The target is a cyclic nucleotide-binding protein from Desulfobacter: MDSSAACLSKSIIFSGLDARDVEALVPLFSRWVVVPGDVLAQAGHSAQFFFLLEEGTLLVAMEEGRAVVFNRPGDFAGLSMVSLNGTNTATITVLEKGAVWVVSCRDILDLTSHDTQVADTIMNGWQQFFAEKAPFCSNPA

The starting binder is a nanobody, numbered sequentially along its chain: QVQLQESGGGLVQPGGSLRLSCAASGTTSKFRPRGWYRQAPGKERELVASILGEVSTYYAESVEGRFTISRDNVKNTLYLQMNSLKPEDTAMYYCRDNSYDSWGQGTQVTVSS

Computed backbone of the complex, before any changes:
Amino acid sequence: MDSSAACLSKSIIFSGLDARDVEALVPLFSRWVVVPGDVLAQAGHSAQFFFLLEEGTLLVAMEEGRAVVFNRPGDFAGLSMVSLNGTNTATITVLEKGAVWVVSCRDILDLTSHDTQVADTIMNGWQQFFAEKAPFCSNPA
Amino acid sequence: QVQLQESGGGLVQPGGSLRLSCAASGTTSKFRPRGWYRQAPGKERELVASILGEVSTYYAESVEGRFTISRDNVKNTLYLQMNSLKPEDTAMYYCRDNSYDSWGQGTQVTVSS
């Protein structure tokens, strides 16, 4: 798979964007092949990337012993997992070999700072994802 | 096509040091090695250290404080500085580029008196 477009279309967070906005997002993502035991993010460390799951299984381990498994294409480990100080609030490890699409936090912030419609759409999708996936997880500010 | 070349392994006494290098070359400008893995006899390959971005590094608990991962983006080379080596660090060490399902050939590290 050479484009993030198909994976983006499966994500609740990004599914509300029109074609123009999706076109702007697609080139920001780079594909990483991941193997079991890979650590994609560590809690308390500087947050630099968000991850969009294409295939495989991720363990998202949060504070107080809470964990969520991401195993559906389009699951997104991103905005809700960054503290106000810019650090990861979760440790993300790979349980099963697969692939993720990786985007920098800076690129997402740059895009959303130029278009409030895009920002609102992503926030609404995030709220739906949060309510579905992990009702015990912290809500973003 | 991506080519990965590990070097710097060898035989060393306990407490010694080695510096591993992984040079990457190929047809894509996005190719960058990002992690070191090792495989001891009879064990599965395990992640030793990785770099995610400019400042985010990960170390396996067994090597934290003794090993340091670094990268030279100009030379497209990944390094692993291994200090205070122990016999349990004996393994074939591999580098990997997450952009592709690519592995190097490995370099043997043997820690023995």

All structures here are predicted, and every statement about binding is computed from them rather than measured.

Round 1 makes the substitutions L52F and Y58F in the binder's CDR2, where L52 rests against target W32 and L40, and Y58 against target V39 and Q42. Placed in the starting design, the pair is predicted to be strongly unfavorable to binding. F52 keeps only L40 and F58 only V39, while binder R32 and P33 move against target W32. Either the added bulk or the missing hydroxyl could be responsible.

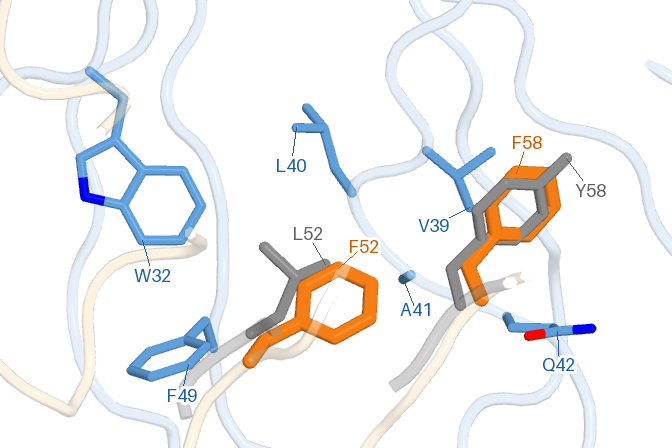
L52F and Y58F near target W32, V39, L40 and Q42, with old side chains in gray, new ones in orange and target residues in blue. Throughout, dashed lines are the polar contacts of just the one model drawn; the description keeps to bonds found in a majority of the models.

Round 2 tries L52F alone, replacing the same leucine against target W32 and L40. The modelled interaction suffers badly. F52 touches target W32, V39, L40 and F49, but binder Y37 loses its packing on target V35. The ring may be too large for this site, gaining neighbors at the expense of the fit elsewhere.

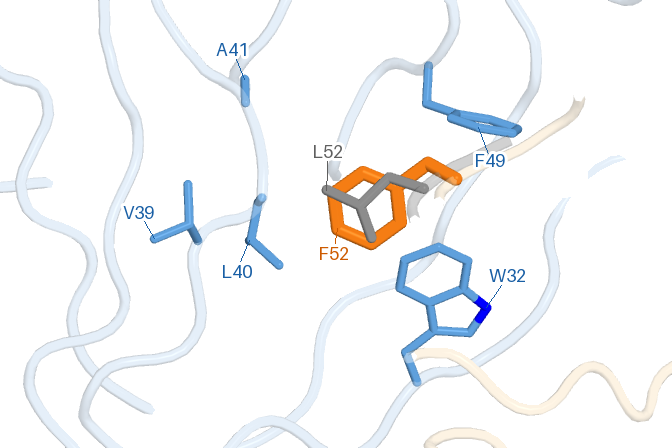
L52F with target W32, V39, L40 and F49.

Round 3 brings P33A to CDR1, where the proline has no steady contact with the target. Predicted binding improves, and the variant becomes the incumbent, the best design so far. A33 packs on target W32, and binder F31 now lies against target V102 and V103 and forms a backbone hydrogen bond to W32. Removing proline's rigid ring probably lets the loop settle onto the target's strands.

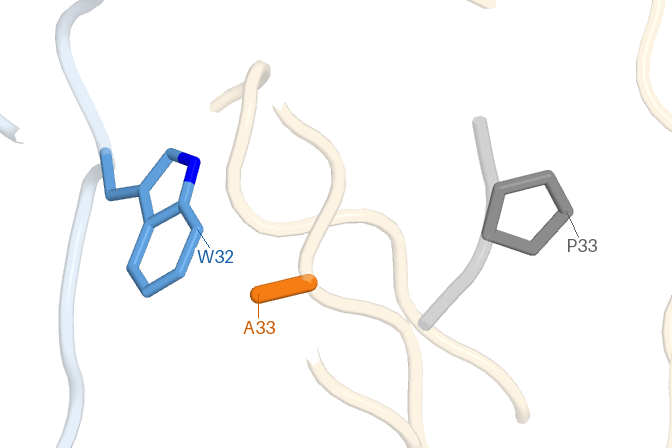
P33A beside target W32, with the old binder laid onto the new pose.

Round 4 combines L52M and S56R in CDR2. L52 packs on target W32 and L40, whereas S56 only grazes target Q48. Relative to the incumbent, the pair weakens the predicted association. M52 retains the leucine's partners, and R56 reaches target H45 and S46, hydrogen-bonding to the backbone of S46. However, binder T57 loses its backbone hydrogen bond to target Q42. The long arginine may displace the loop, though methionine could share the blame.

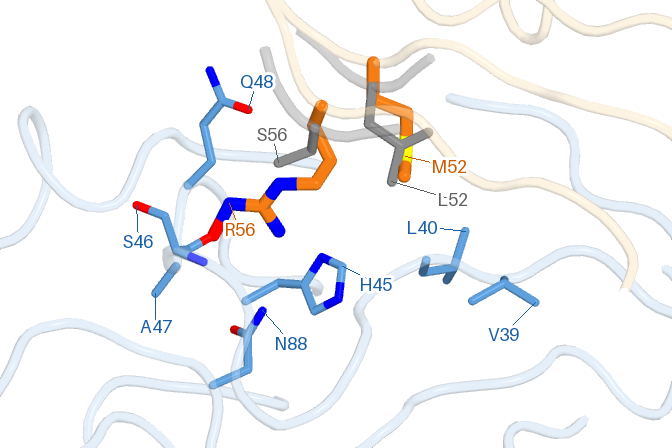
L52M and S56R near target L40, H45, S46 and Q48.

Round 5 replaces the same serine, in marginal contact with target Q48, through S56Y. This yields a binder expected to grip less firmly than the incumbent. Y56 packs on target A41, Q42 and H45 and hydrogen-bonds to Q42, yet the backbone bond from binder T57 to Q42 disappears again. A large side chain at 56 seems to compete with its neighbor's hold on the target.

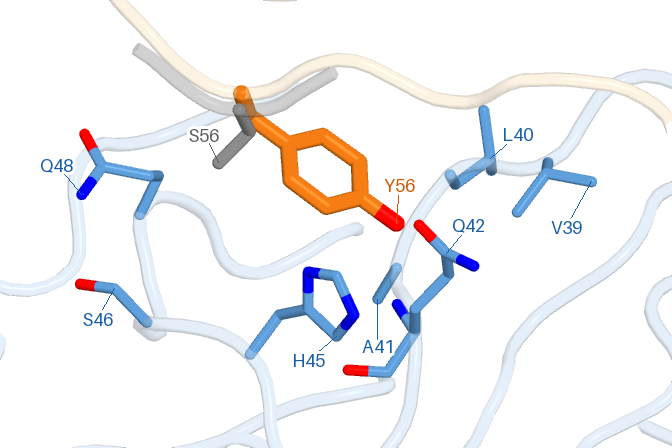
S56Y with target A41, Q42, H45 and Q48.

Round 6 introduces R96F in CDR3, where the arginine forms a salt bridge with target D38 and a hydrogen bond to the backbone of target V33. In the model, the substitution appears highly unfavorable to binding. No reliable pose emerges, so new contacts cannot be described. Phenylalanine has neither the charge nor the side-chain donors of arginine, which probably explains the loss.

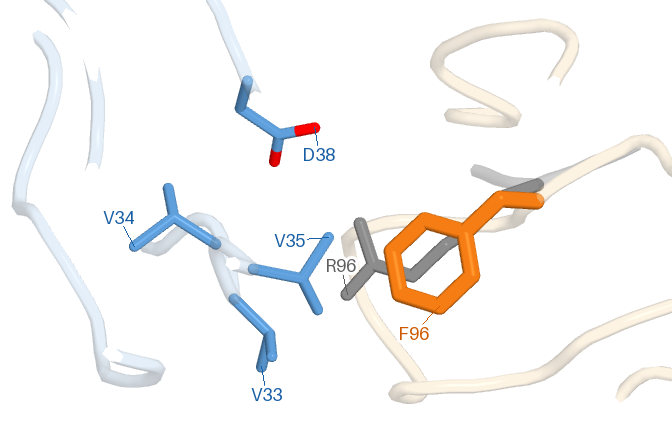
R96F near target V33, V35 and D38.

Round 7 pairs R32K in CDR1 with S56D in CDR2. Binder R32 only brushes target W32, as S56 does target Q48. The predicted interaction benefits, and both substitutions pass into the incumbent. K32 remains peripheral, while D56 hydrogen-bonds to target Q42 and H45 with the T57 bond intact. Binder S29 and K30 gain hydrogen bonds to target S30 and the backbone of target P27, respectively, although binder W103 leaves target V35. A short acceptor plausibly suits the polar loop facing position 56, but the substitutions are not tested separately.

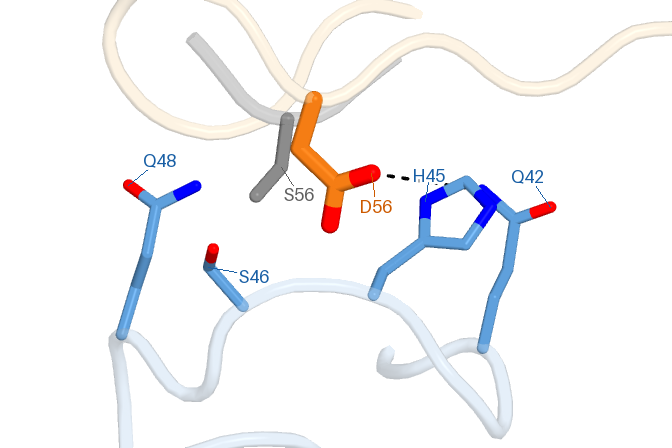
S56D with target Q42, H45, S46 and Q48.

Round 8 tests T57I, at a CDR2 residue whose backbone hydrogen-bonds to target Q42. Predicted binding holds steady, and the incumbent stays. I57 makes the same bond, suggesting that the main chain does the work here.

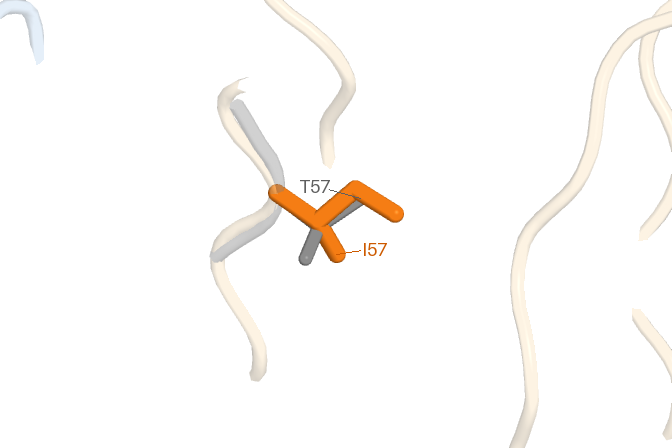
T57I, with no target residue close enough to be drawn.

Round 9 returns to R96F in the present incumbent, whose arginine pairs with target D38, bonds to the backbone of target V33 and packs on target V35. The substitution weakens the modelled association. This time a pose forms, with F96 against V33 and V35, but the arginine's polar bonds are gone. Nonpolar packing apparently cannot replace them, even with binder W103 back on V35.

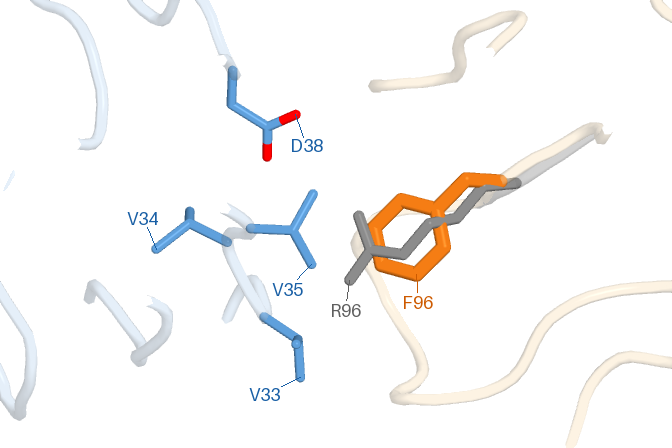
R96F beside target V33, V34, V35 and D38.

Round 10 makes K32R and A33S in CDR1, where binder K32 skims target W32 and A33 packs on it. The resulting binder is predicted to grip about as firmly as the incumbent, and is not carried forward. R32 stays marginal and S33 keeps the packing, so position 33 seems to accept another small residue. The tolerated return of arginine also hints that D56 mattered more in round 7, without proving it.

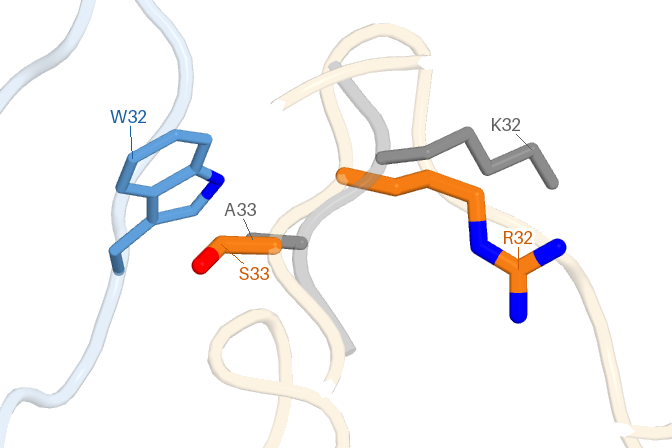
A33S and K32R beside target W32.

Round 11 applies N98A to CDR3, where the asparagine packs on target W32 and bonds backbone to backbone with target V33. The substitution seems inconsequential for predicted binding, leaving the incumbent in place. A98 preserves both interactions, so the amide looks dispensable. The bonds from binder S29 to target S30 and from binder K30 to target P27 lapse without evident cost.

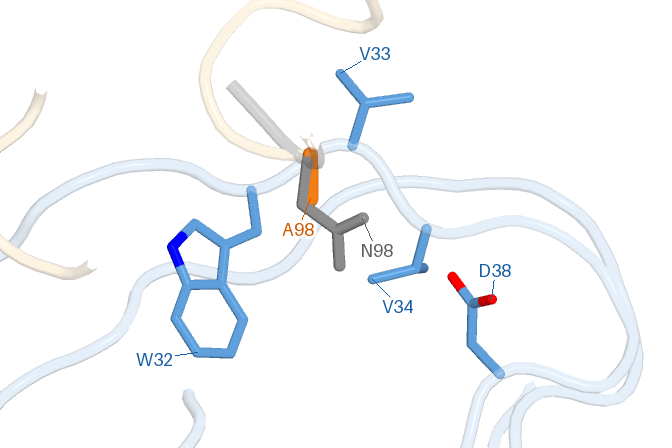
N98A with target W32, V33, V34 and D38.

Round 12 joins S29A in CDR1 with L52I. Binder S29 hydrogen-bonds to target S30, and L52 lies on target W32 and L40. The computed interaction is essentially unaffected, and the incumbent stands. A29 has no lasting contact, while I52 keeps W32, trades L40 for target F49 and adds a backbone hydrogen bond to target Q48. An aliphatic residue of leucine's size appears to fit where phenylalanine did not.

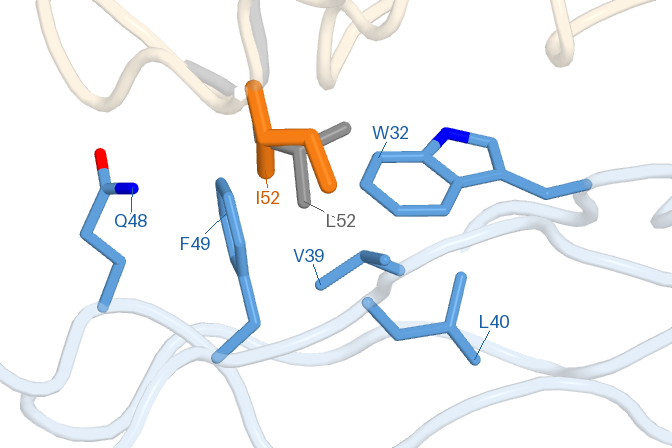
L52I among target W32, L40, Q48 and F49.

Round 13 tries T57Q at the threonine whose backbone holds target Q42. Modelled binding is about the same, so the threonine stays. Q57 retains the bond, as isoleucine did, supporting the view that this side chain matters little.

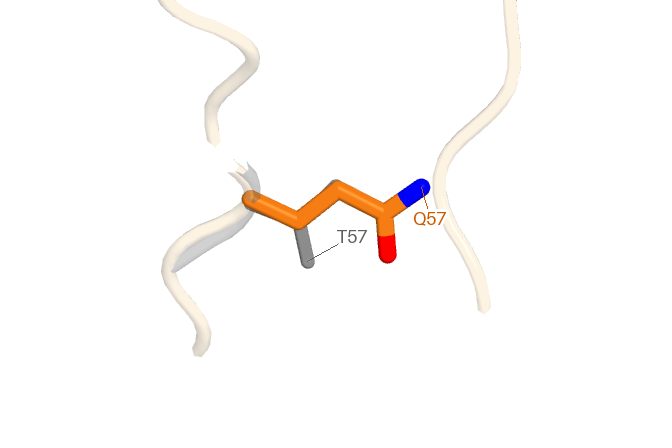
T57Q, with no target residue near enough to be shown.

Round 14 combines F31I and A33G in CDR1. Binder F31 packs on target S30, W32, F49, V102, V103 and S104 and has a backbone bond to W32, which A33 also touches. The pair leaves the predicted association much as it was, and is not adopted. I31 keeps that bond and all the packing except S104, and adds a backbone bond to S30, while G33 hardly reaches W32. Hydrophobic bulk at 31 therefore seems sufficient without an aromatic ring.

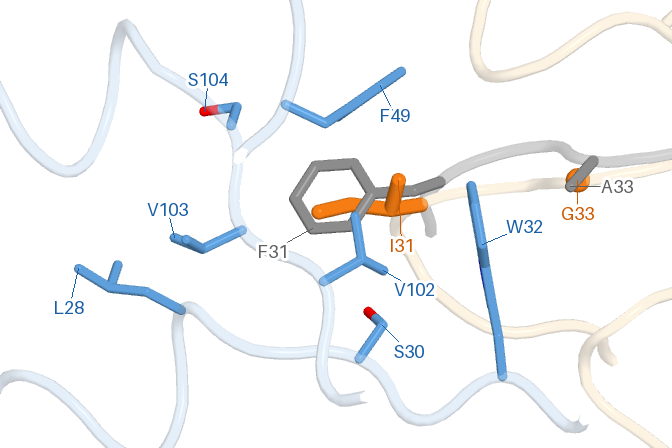
F31I and A33G near target S30, W32, F49, V102 and V103.

Round 15 makes F31T and N98G. Binder F31 covers the target patch around W32, F49 and V102, while N98 packs on W32 and pairs with the backbone of target V33. This yields a binder predicted to grip less firmly than the incumbent. T31 makes no steady contact, and G98 keeps the backbone bond but loses the packing. Threonine is probably too small and polar for the patch, although glycine may contribute to the decline.

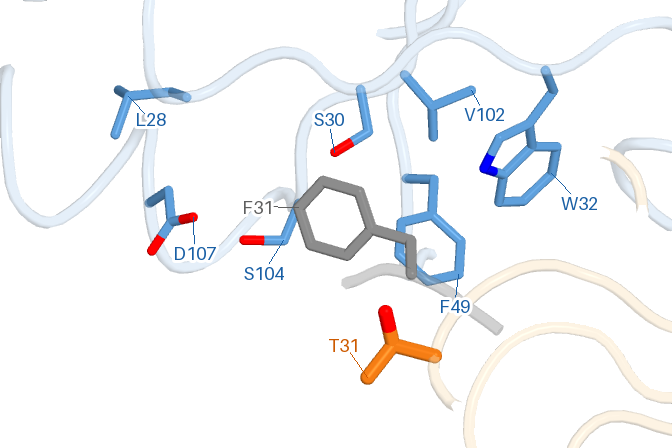
F31T near target S30, W32, F49 and V102.

Round 16 couples K30R in CDR1 with N98A. Binder K30 hydrogen-bonds to the backbone of target P27 and L28, and N98 contacts target W32 and V33. The pair appears inconsequential for modelled binding, and the incumbent is retained. R30 keeps L28 and gains a salt bridge with target D107, and A98 preserves the asparagine's contacts. Binder D101, however, loses its salt bridge with target K97, so gains and losses may cancel.

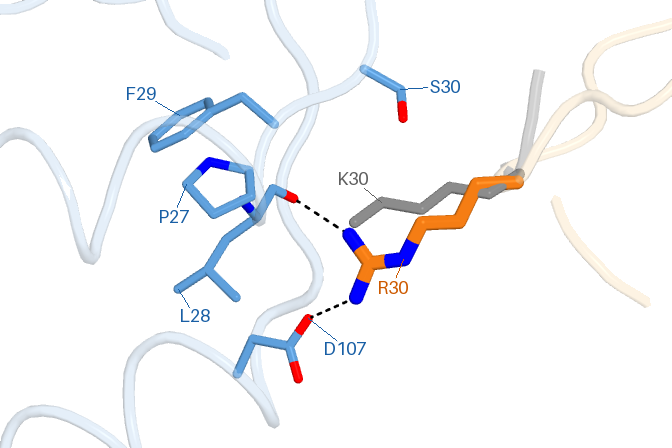
K30R with target P27, L28 and D107.

The best design overall is the incumbent from round 7, carrying R32K, P33A and S56D. It has a confidently modelled interface and is predicted to bind far better than the start.

Its sequence is: QVQLQESGGGLVQPGGSLRLSCAASGTTSKFKARGWYRQAPGKERELVASILGEVDTYYAESVEGRFTISRDNVKNTLYLQMNSLKPEDTAMYYCRDNSYDSWGQGTQVTVSS

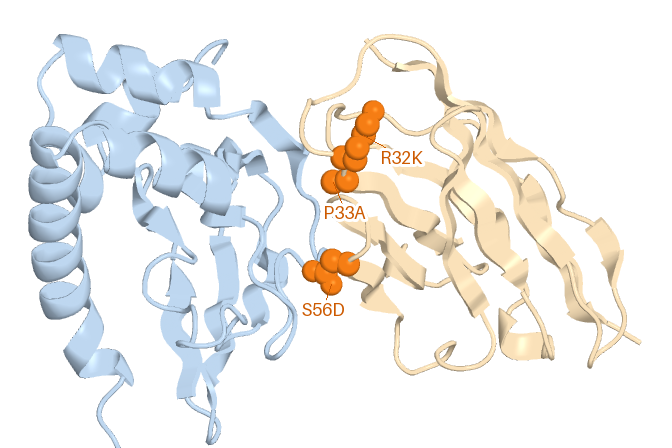
The final complex, with the target in pale blue, the binder in pale orange and the side chains that differ from the start as orange spheres.

Against this target, the predictions favor a binder that surrounds target W32 with well-fitted side chains. Binder position 31 suits a substantial hydrophobe, phenylalanine or isoleucine, over target F49, V102 and V103. Position 33 suits a small residue in place of proline, and position 52 suits leucine or isoleucine. The favored polar anchors are binder R96, which pairs with target D38 alongside binder Y37, and a short acceptor such as aspartate at 56, facing target Q42 and H45. Binder positions 57 and 98 make backbone bonds and tolerate other side chains, while 29, 30 and 32 also appear permissive.

The predictions argue against phenylalanine at 52 or 96 and tyrosine at 56. From paired substitutions, they also cast doubt on arginine at 56 and on stripping the packing from 31 and 98 together. Extra contacts bring no predicted benefit in these rounds when they come at the cost of the backbone bond to target Q42 or the salt bridge with target D38.